The target is a DUF4136 domain-containing protein from Chlorobiaceae, or possibly one domain of it.

Target sequence: MPGGWTTFRSLSDSDQAVFREATSQLLGVKYEPLLVRTQVVAGMNYEYYCLAKVVAPKSTWYPVLVQIFKPLQGKAVVKQIIR

The starting binder is a 63-residue minibinder with three helices: SFLSALARMIEEVSGDNSDDEEELEALKKELRKIVKRLYKKYGGEDDPEVVKKQYKDLMKMLQ

Here is the predicted structure of the unmutated complex.
């Protein structure tokens, strides 16, 4: 049975590393992760509250949620990006 | 603007955490640090007068 979600907090160094690991291959959008909350599963679910900006002239910043799953073994992956 | 997007995020996150005064205060403290850091990092992208006012309004909201 999965645990509950924590409240949102600032990112630790390990939260930053998980975000980079999962998002390293994404192109065309700059993400600034600002807050994170977690849920214990078989592994860990992370939800990052980010500001995002398309890498293009005259683009604007907008808030998004980036949901990432880190398995017990293996690479963290992006599950969903919610605008 | 950058600070407009940040304000929208803050409103949404604050609504989620509004039922615990201590947790809300801890979140506000972290948000003040984030606003300062991002103002320094991205504040130059927009009109300085507008950005300065938005920064002041956000910091007052997070008091």
């Amino acid at each position: 049975m999965p645990g509950g979600w924590t409240t949102f907090r600032s990112l630790s160094d390990s939260d930053q590393a998980v975000f980079r690991e999962a998002t390293s291959q994404l192109l065309g959008v700059k993400y600034e992760p600002l807050l994170v909350r977690t849920q214990v599963v078989a592994g860990m679910n992370y939800e990052y509250y980010c500001l995002a900006k398309v890498v293009a002239p005259k683009s604007t910043w907008y808030p998004v949620l980036v949901q990432i799953f880190k398995p017990l073994q293996g690479k963290a992956v992006v599950k969903q990006i919610i605008r | 603007s950058f600070l407009s997007a940040l304000a929208r995020m803050i409103e949404e996150v604050s609504g989620d955490n509004s039922d615990d005064e201590e947790e809300l205060e801890a979140l506000k403290k972290e948000l003040r640090k984030i606003v300062k850091r991002l103002y320094k990092k991205y504040g130059g992208e927009d009109d300085p007068e507008v950005v300065k006012k938005q920064y002041k309004d956000l910091m007052k909201m997070l008091q």

The site spans the target's strand residues Glu32, Leu34, Leu35, Tyr49, Cys50, Leu51, Tyr62 and Pro63, and its loop residues Thr7, Phe8, Ser10 and Trp61. Every structure and outcome here is computed, not measured. All mutations are in the binder, and each mutant is built from and compared with the best design so far, initially the starting one.

## Positions 9 and 12

What happens with lysine in place of Met9 and aspartate in place of Glu12, both in helix 1? The modelled interface deteriorates sharply. Met9 lay against the target's Leu34 and Tyr49, and Glu12 hydrogen-bonded to that tyrosine. The mutant cannot be placed reliably, so its contacts are unknown, but burying a charge among hydrophobic side chains is a plausible cost.

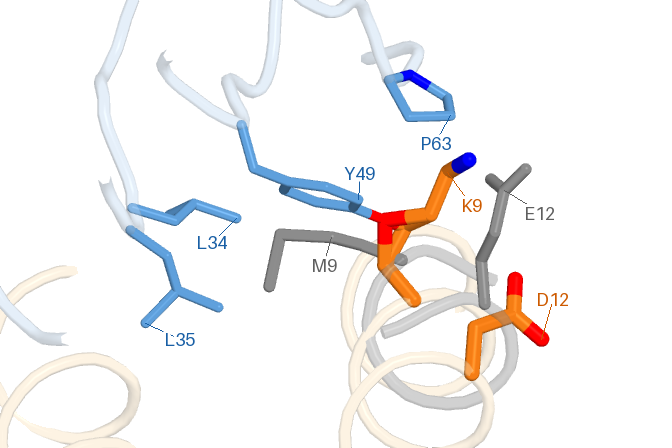
Lys9 and Asp12 with target Leu34, Leu35, Tyr49 and Pro63; close-ups show old side chains gray, new ones orange and target residues blue. These views use one predicted model apiece and draw its polar contacts as dashes; the description keeps to bonds found in a majority of the models.

## Positions 41 and 45

In helix 2, what about glutamate in place of Lys41 and glutamine in place of Glu45? This pair is expected to hurt badly. Lys41 formed a salt bridge with target Glu32, where Glu41 now brings like charges together. Gln45 loses the glutamate's salt bridge to target Lys53 and its hydrogen bond to Trp61. Either change could contribute.

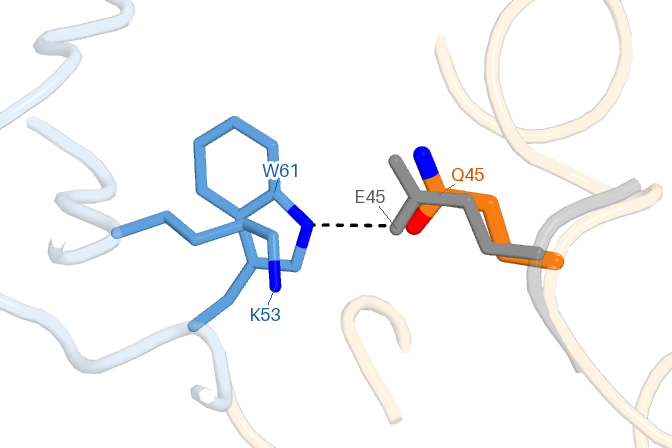
Glutamine in place of Glu45, with target Lys53 and Trp61.

## Positions 6 and 23

Does isoleucine in place of Leu6, with alanine in place of Glu23, make a difference? The modelled interface is about the same, and the starting design stays. In helix 1, Ile6 rests on target Leu51 just as its isomer did. In helix 2, Glu23 only grazed target Thr7, so alanine has little to lose.

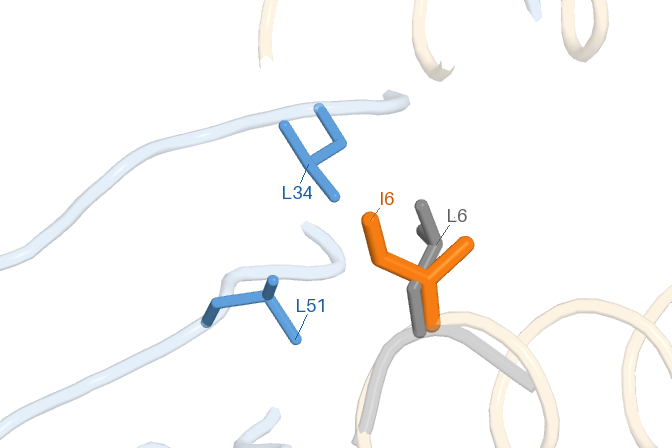
Isoleucine in place of Leu6, with target Leu34 and Leu51.

## Positions 8 and 12

How does helix 1 take lysine in place of Arg8 and alanine in place of Glu12? Little change is predicted, and neither is kept. Arg8 brushed the target's Trp61 and Pro63, while lysine brushes only Pro63. Ala12 still touches target Tyr49 but cannot hydrogen-bond to it, suggesting that this bond is dispensable.

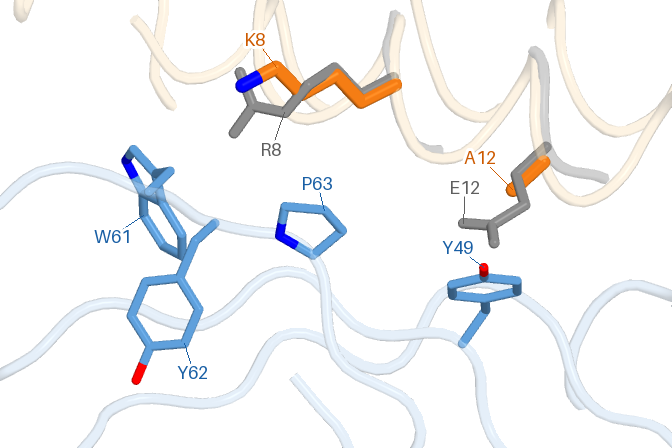
Lys8 and Ala12, with target Tyr49, Trp61, Tyr62 and Pro63.

## Positions 8 and 9

And glutamate in place of Arg8, with leucine in place of Met9? The modelled interface improves, making this the best design so far. Where methionine met the target's Leu34 and Tyr49, Leu9 meets Tyr49, Cys50, Leu51 and Pro63. Glu8 also settles against Pro63, although Glu12 loses its hydrogen bond. Branched leucine may fit this hydrophobic patch better, but the two mutations share the credit.

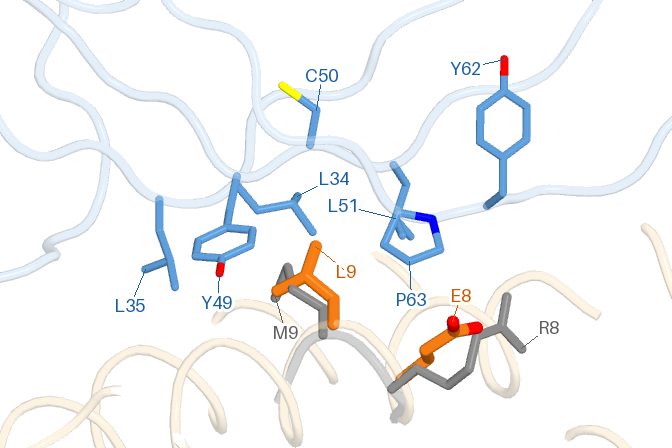
Glu8 and Leu9, with target residues including Tyr49, Cys50, Leu51 and Pro63.

## Positions 12 and 15

Further along helix 1, what comes of isoleucine in place of Glu12 and glutamate in place of Gly15? Together they are expected to help, and both carry forward. Glu12 leaned on target Tyr49, whereas Ile12 lies against Pro63, a suitably nonpolar partner. The binder's Phe2 now reaches target Leu51, and Leu9 reaches Leu34, though a few other contacts lapse. Position 15 has no lasting target contact either way; replacing flexible glycine may steady the helix.

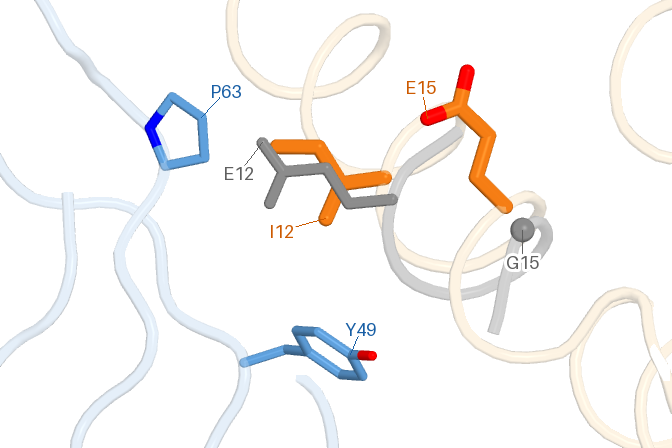
Ile12 and Glu15, with target Tyr49 and Pro63.

## Positions 2 and 41

What follows from tryptophan in place of Phe2, early in helix 1, and glutamate in place of Lys41? The modelled interface deteriorates severely. Phe2 touched both Leu51 and Trp61 of the target, but the bulkier tryptophan keeps only Trp61. Glu41 again turns the salt bridge with target Glu32 into a meeting of like charges. Two large setbacks implicate this reversal, though neither isolates it.

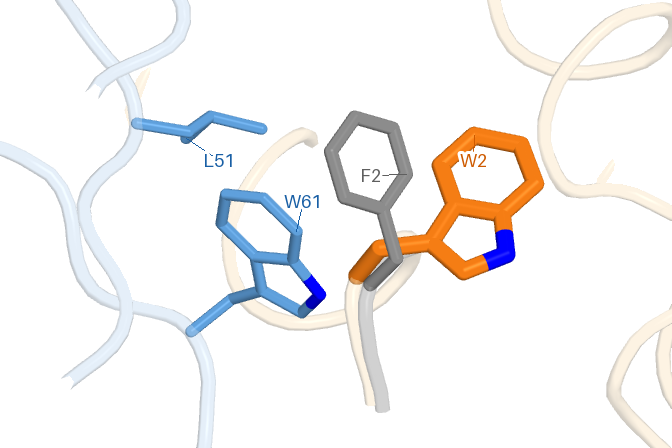
Tryptophan in place of Phe2, with target Leu51 and Trp61.

## Positions 8 and 16

Suppose helix 1 has asparagine in place of Glu8 and glutamate in place of Asp16: what then? The combination is expected to hurt. Shorter Asn8 hardly reaches target Pro63, on which glutamate rested. Asp16 hydrogen-bonded to target Tyr49, but Glu16 only skims it. With the charge at 16 unchanged, length probably matters there.

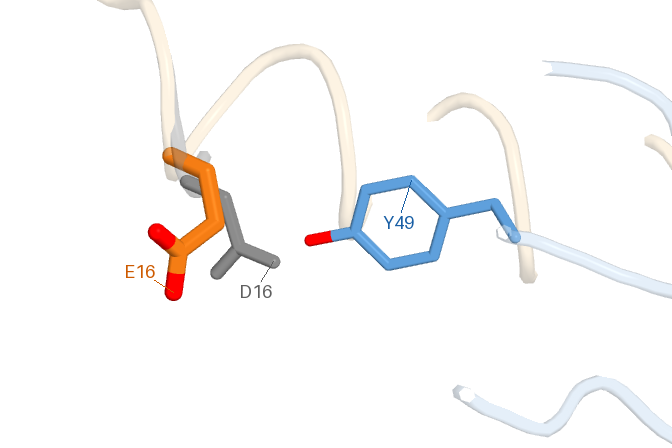
Glutamate in place of Asp16, with target Tyr49.

## Positions 2 and 42

How does the design fare with serine in place of Phe2 and, in helix 2, arginine in place of Tyr42? Its modelled interface deteriorates. Tyr42 lay against the target's Glu32 and Trp61 and hydrogen-bonded to Glu32. Arginine holds neither, despite a charge that might suit Glu32. Little Ser2 keeps target Trp61 but loses Leu51, as does the binder's Leu6. Both aromatic rings may supply useful packing.

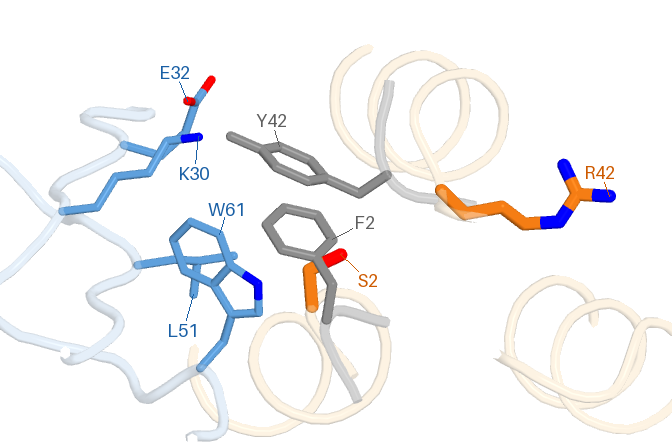
Ser2 and Arg42, with target Lys30, Glu32, Leu51 and Trp61.

## Positions 2, 12, 13 and 34

What about tyrosine in place of both Phe2 and Ile12, leucine in place of Val13, and aspartate in place of Ile34? These are expected to hurt greatly. On the target, Tyr2 loses Leu51, Tyr12 shifts from Pro63 to Tyr49, and Leu13 keeps Leu35 but drops Tyr49. In helix 2, Ile34 covered target Leu34 and Leu35; aspartate presses a charge against Leu34 alone. That looks costly, but the blame cannot be divided.

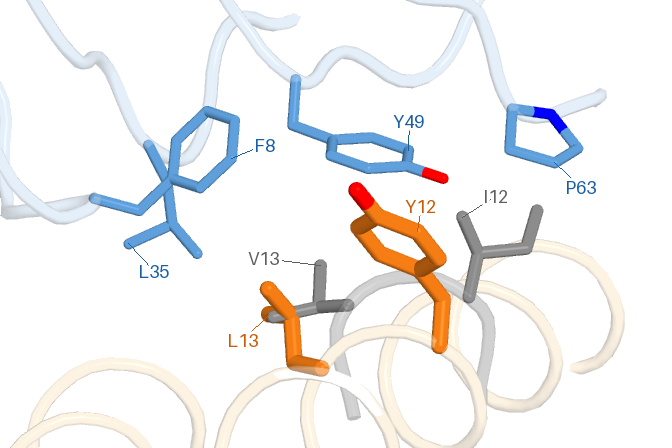
Tyr12 and Leu13, with target Phe8, Leu35, Tyr49 and Pro63.

## Positions 8 and 42

What is the effect of leucine in place of Glu8 and glutamine in place of Tyr42? The modelled interface deteriorates. Leu8 preserves the contact with target Pro63, so suspicion falls on Gln42, which gives up tyrosine's hold on target Glu32 and Trp61. The binder's Arg37 also loses its salt bridge to Glu32.

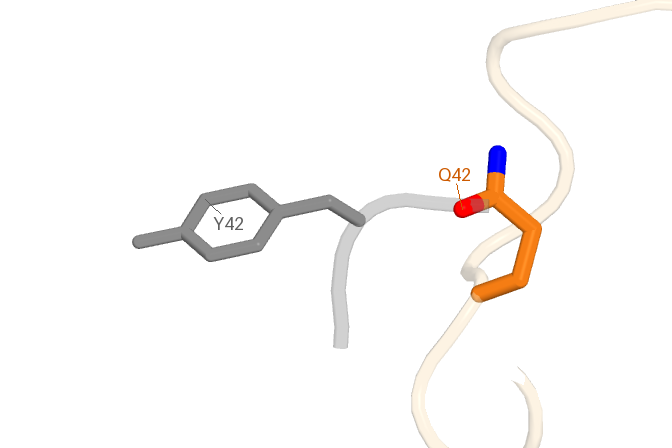
Glutamine in place of Tyr42, with the old binder laid onto the new pose and no target residue near enough to draw.

## Positions 9, 17, 18 and 38

Where do we land with isoleucine in place of Leu9, valine in place of Asn17, and alanine in place of both Ser18 and Leu38? The modelled interface holds roughly level, and nothing is kept. Ile9 loses the target's Leu34 and Cys50, and Ala38, in helix 2, loses Glu32 and Leu34. The binder's Phe2 picks up Glu32 and Leu34, perhaps compensating. Position 17 only grazes the target, and loop position 18 stays clear.

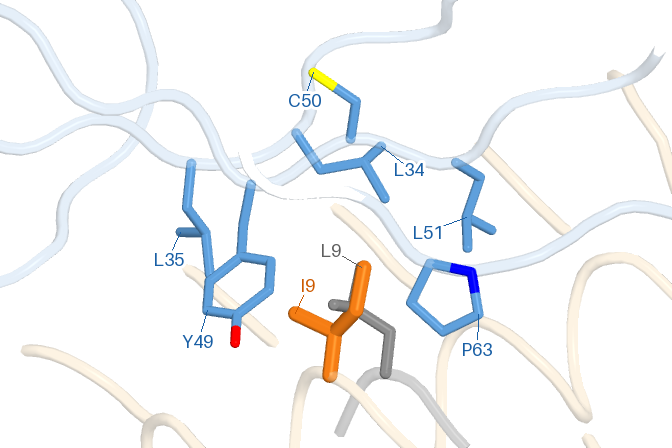
Isoleucine in place of Leu9, with target Leu34, Leu35, Tyr49, Cys50, Leu51 and Pro63.

## Positions 6, 23, 31 and 38

What happens with glutamate in place of Leu6, valine in place of Glu23, aspartate in place of Leu31 and isoleucine in place of Leu38? The modelled interface deteriorates drastically, with no dependable pose to inspect. Previously, Glu23 touched target Thr7, while Leu6, Leu31 and Leu38 covered target Leu51, Leu35 and Leu34, respectively. Two acids facing leucines are the likeliest cause, since burial strips charges of their water.

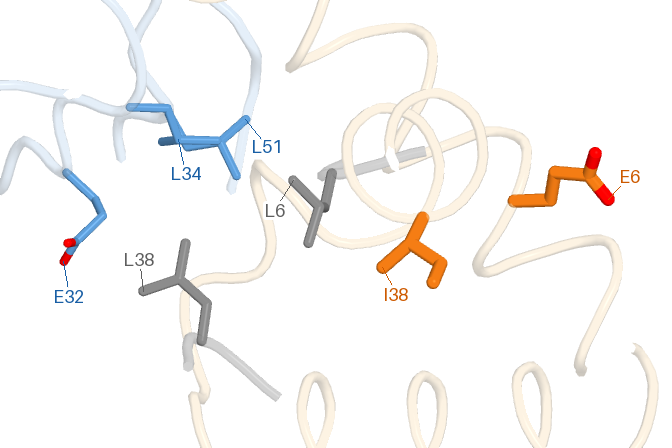
Glu6 and Ile38 laid onto the earlier design's pose, with target Glu32, Leu34 and Leu51.

## Positions 23 and 42

How does helix 2 respond to glutamine in place of Glu23 and histidine in place of Tyr42? This mutant is expected to hurt the interface. Gln23 maintains the contact with target Thr7, but His42 scarcely reaches target Glu32 and Trp61, and Arg37 again loses its salt bridge. A smaller ring apparently cannot span what tyrosine does.

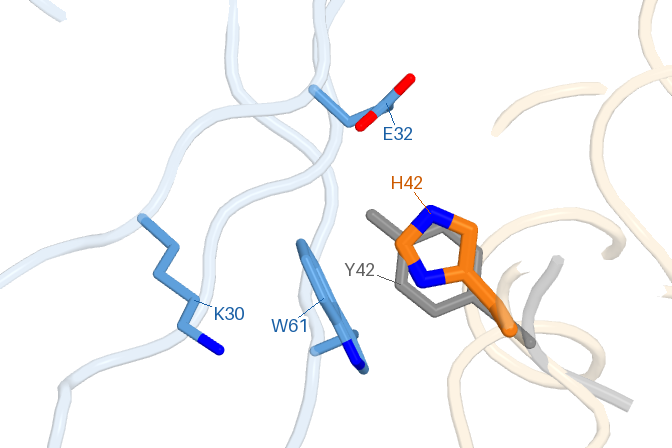
Histidine in place of Tyr42, with target Lys30, Glu32 and Trp61.

## Positions 9 and 26

What of isoleucine in place of Leu9, paired with glutamate in place of Ala26 in helix 2? The modelled interface deteriorates. Position 26 has no stable target contact before or after. Ile9 again loses target Leu34 and Cys50, and the binder's Phe2 and Leu6 slip off target Leu51. Isoleucine may fit less well, but the earlier Ile9 mutant broke even, so any cost seems to depend on accompanying mutations.

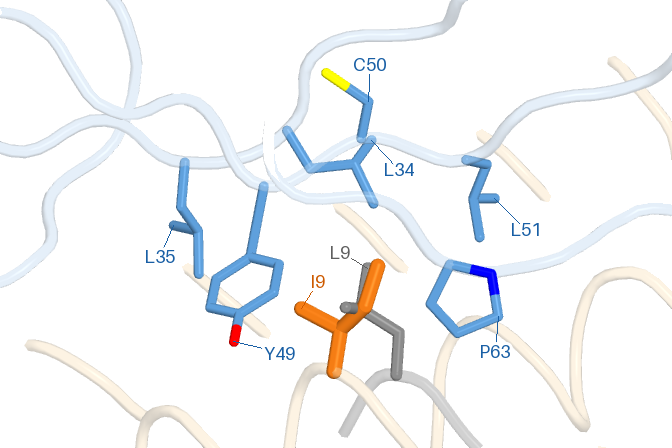
Isoleucine in place of Leu9, with target residues including Leu34, Cys50 and Leu51.

## Positions 3, 13, 54 and 58

What results from methionine in place of Leu3, isoleucine in place of Val13, alanine in place of Gln54 and isoleucine in place of Leu58? The modelled interface improves, and all four join the best design so far. Ile13 touches target Leu35 and Tyr49 as valine did, perhaps filling the space better with its extra carbon. Position 3, in helix 1, and positions 54 and 58, in helix 3, remain off the target. The contacts alone do not explain the gain.

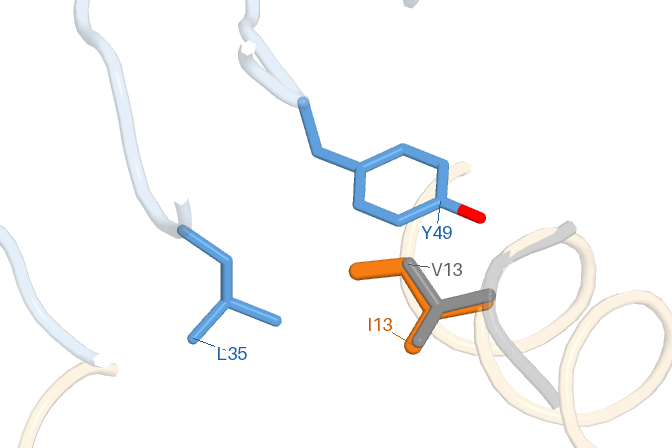
Isoleucine in place of Val13, with target Leu35 and Tyr49.

## Positions 16 and 38

What do proline in place of Asp16 and lysine in place of Leu38 bring? They are expected to hurt. Lys38 keeps leucine's contact with target Leu34 and even forms a salt bridge with Glu32. But Pro16 loses the hydrogen bond to target Tyr49 and may distort helix 1, while Leu9 and Ile13 lose target Leu34 and Leu35, respectively. The new bridge apparently does not make up the difference.

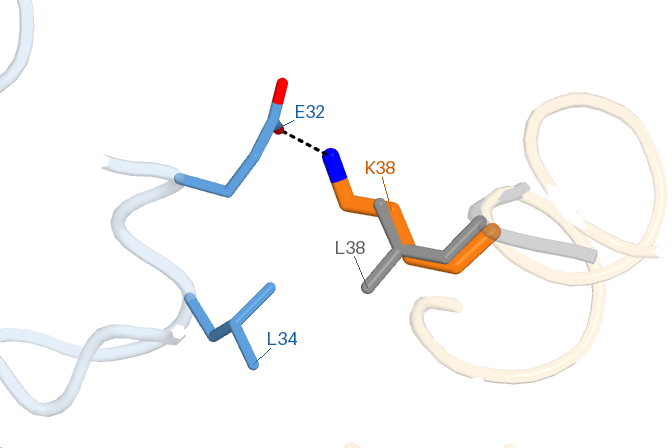
Lysine in place of Leu38, with target Glu32 and Leu34.

## What this target wants

The best design overall carries Met3, Glu8, Leu9, Ile12, Ile13, Glu15, Ala54 and Ile58. Its modelled interface is confident and far better than the starting one.

Final sequence: SFMSALAELIEIISEDNSDDEEELEALKKELRKIVKRLYKKYGGEDDPEVVKKAYKDIMKMLQ

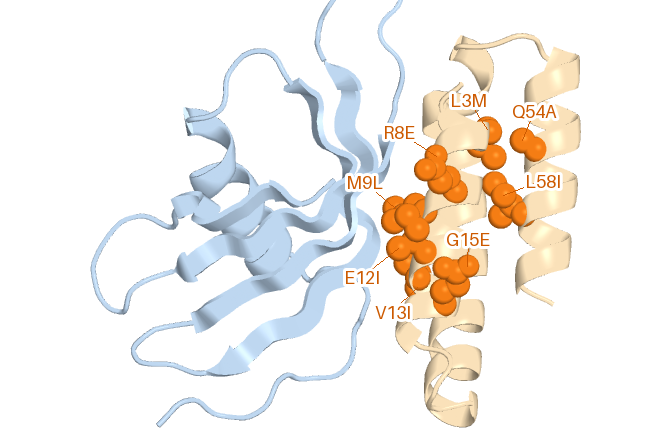
The final complex, with the target pale blue, the binder pale orange and side chains that differ from the start as orange spheres.

The predictions favor a hydrophobic center. In helix 1, that means Leu9 among the target's Leu34, Tyr49, Cys50, Leu51 and Pro63, Phe2 across Leu51 and Trp61, leucine or isoleucine at 6, and isoleucines at 12 and 13. In helix 2, the binder's Leu27, Leu31, Ile34 and Leu38 cover target Leu34 and Leu35.

Around this center, they favor well-matched partners: positive Arg37 and Lys41 for target Glu32, Tyr42 spanning Glu32 and Trp61, Glu8 against Pro63, and hydrogen bonds from Asp16 to Tyr49, Glu30 to Ser10 and Glu45 to Trp61.

Though every mutation was tried in combination, the predictions argue against charges at binder positions 6, 9, 31 and 34, an acid at 41, proline at 16, and replacing Phe2 or Tyr42.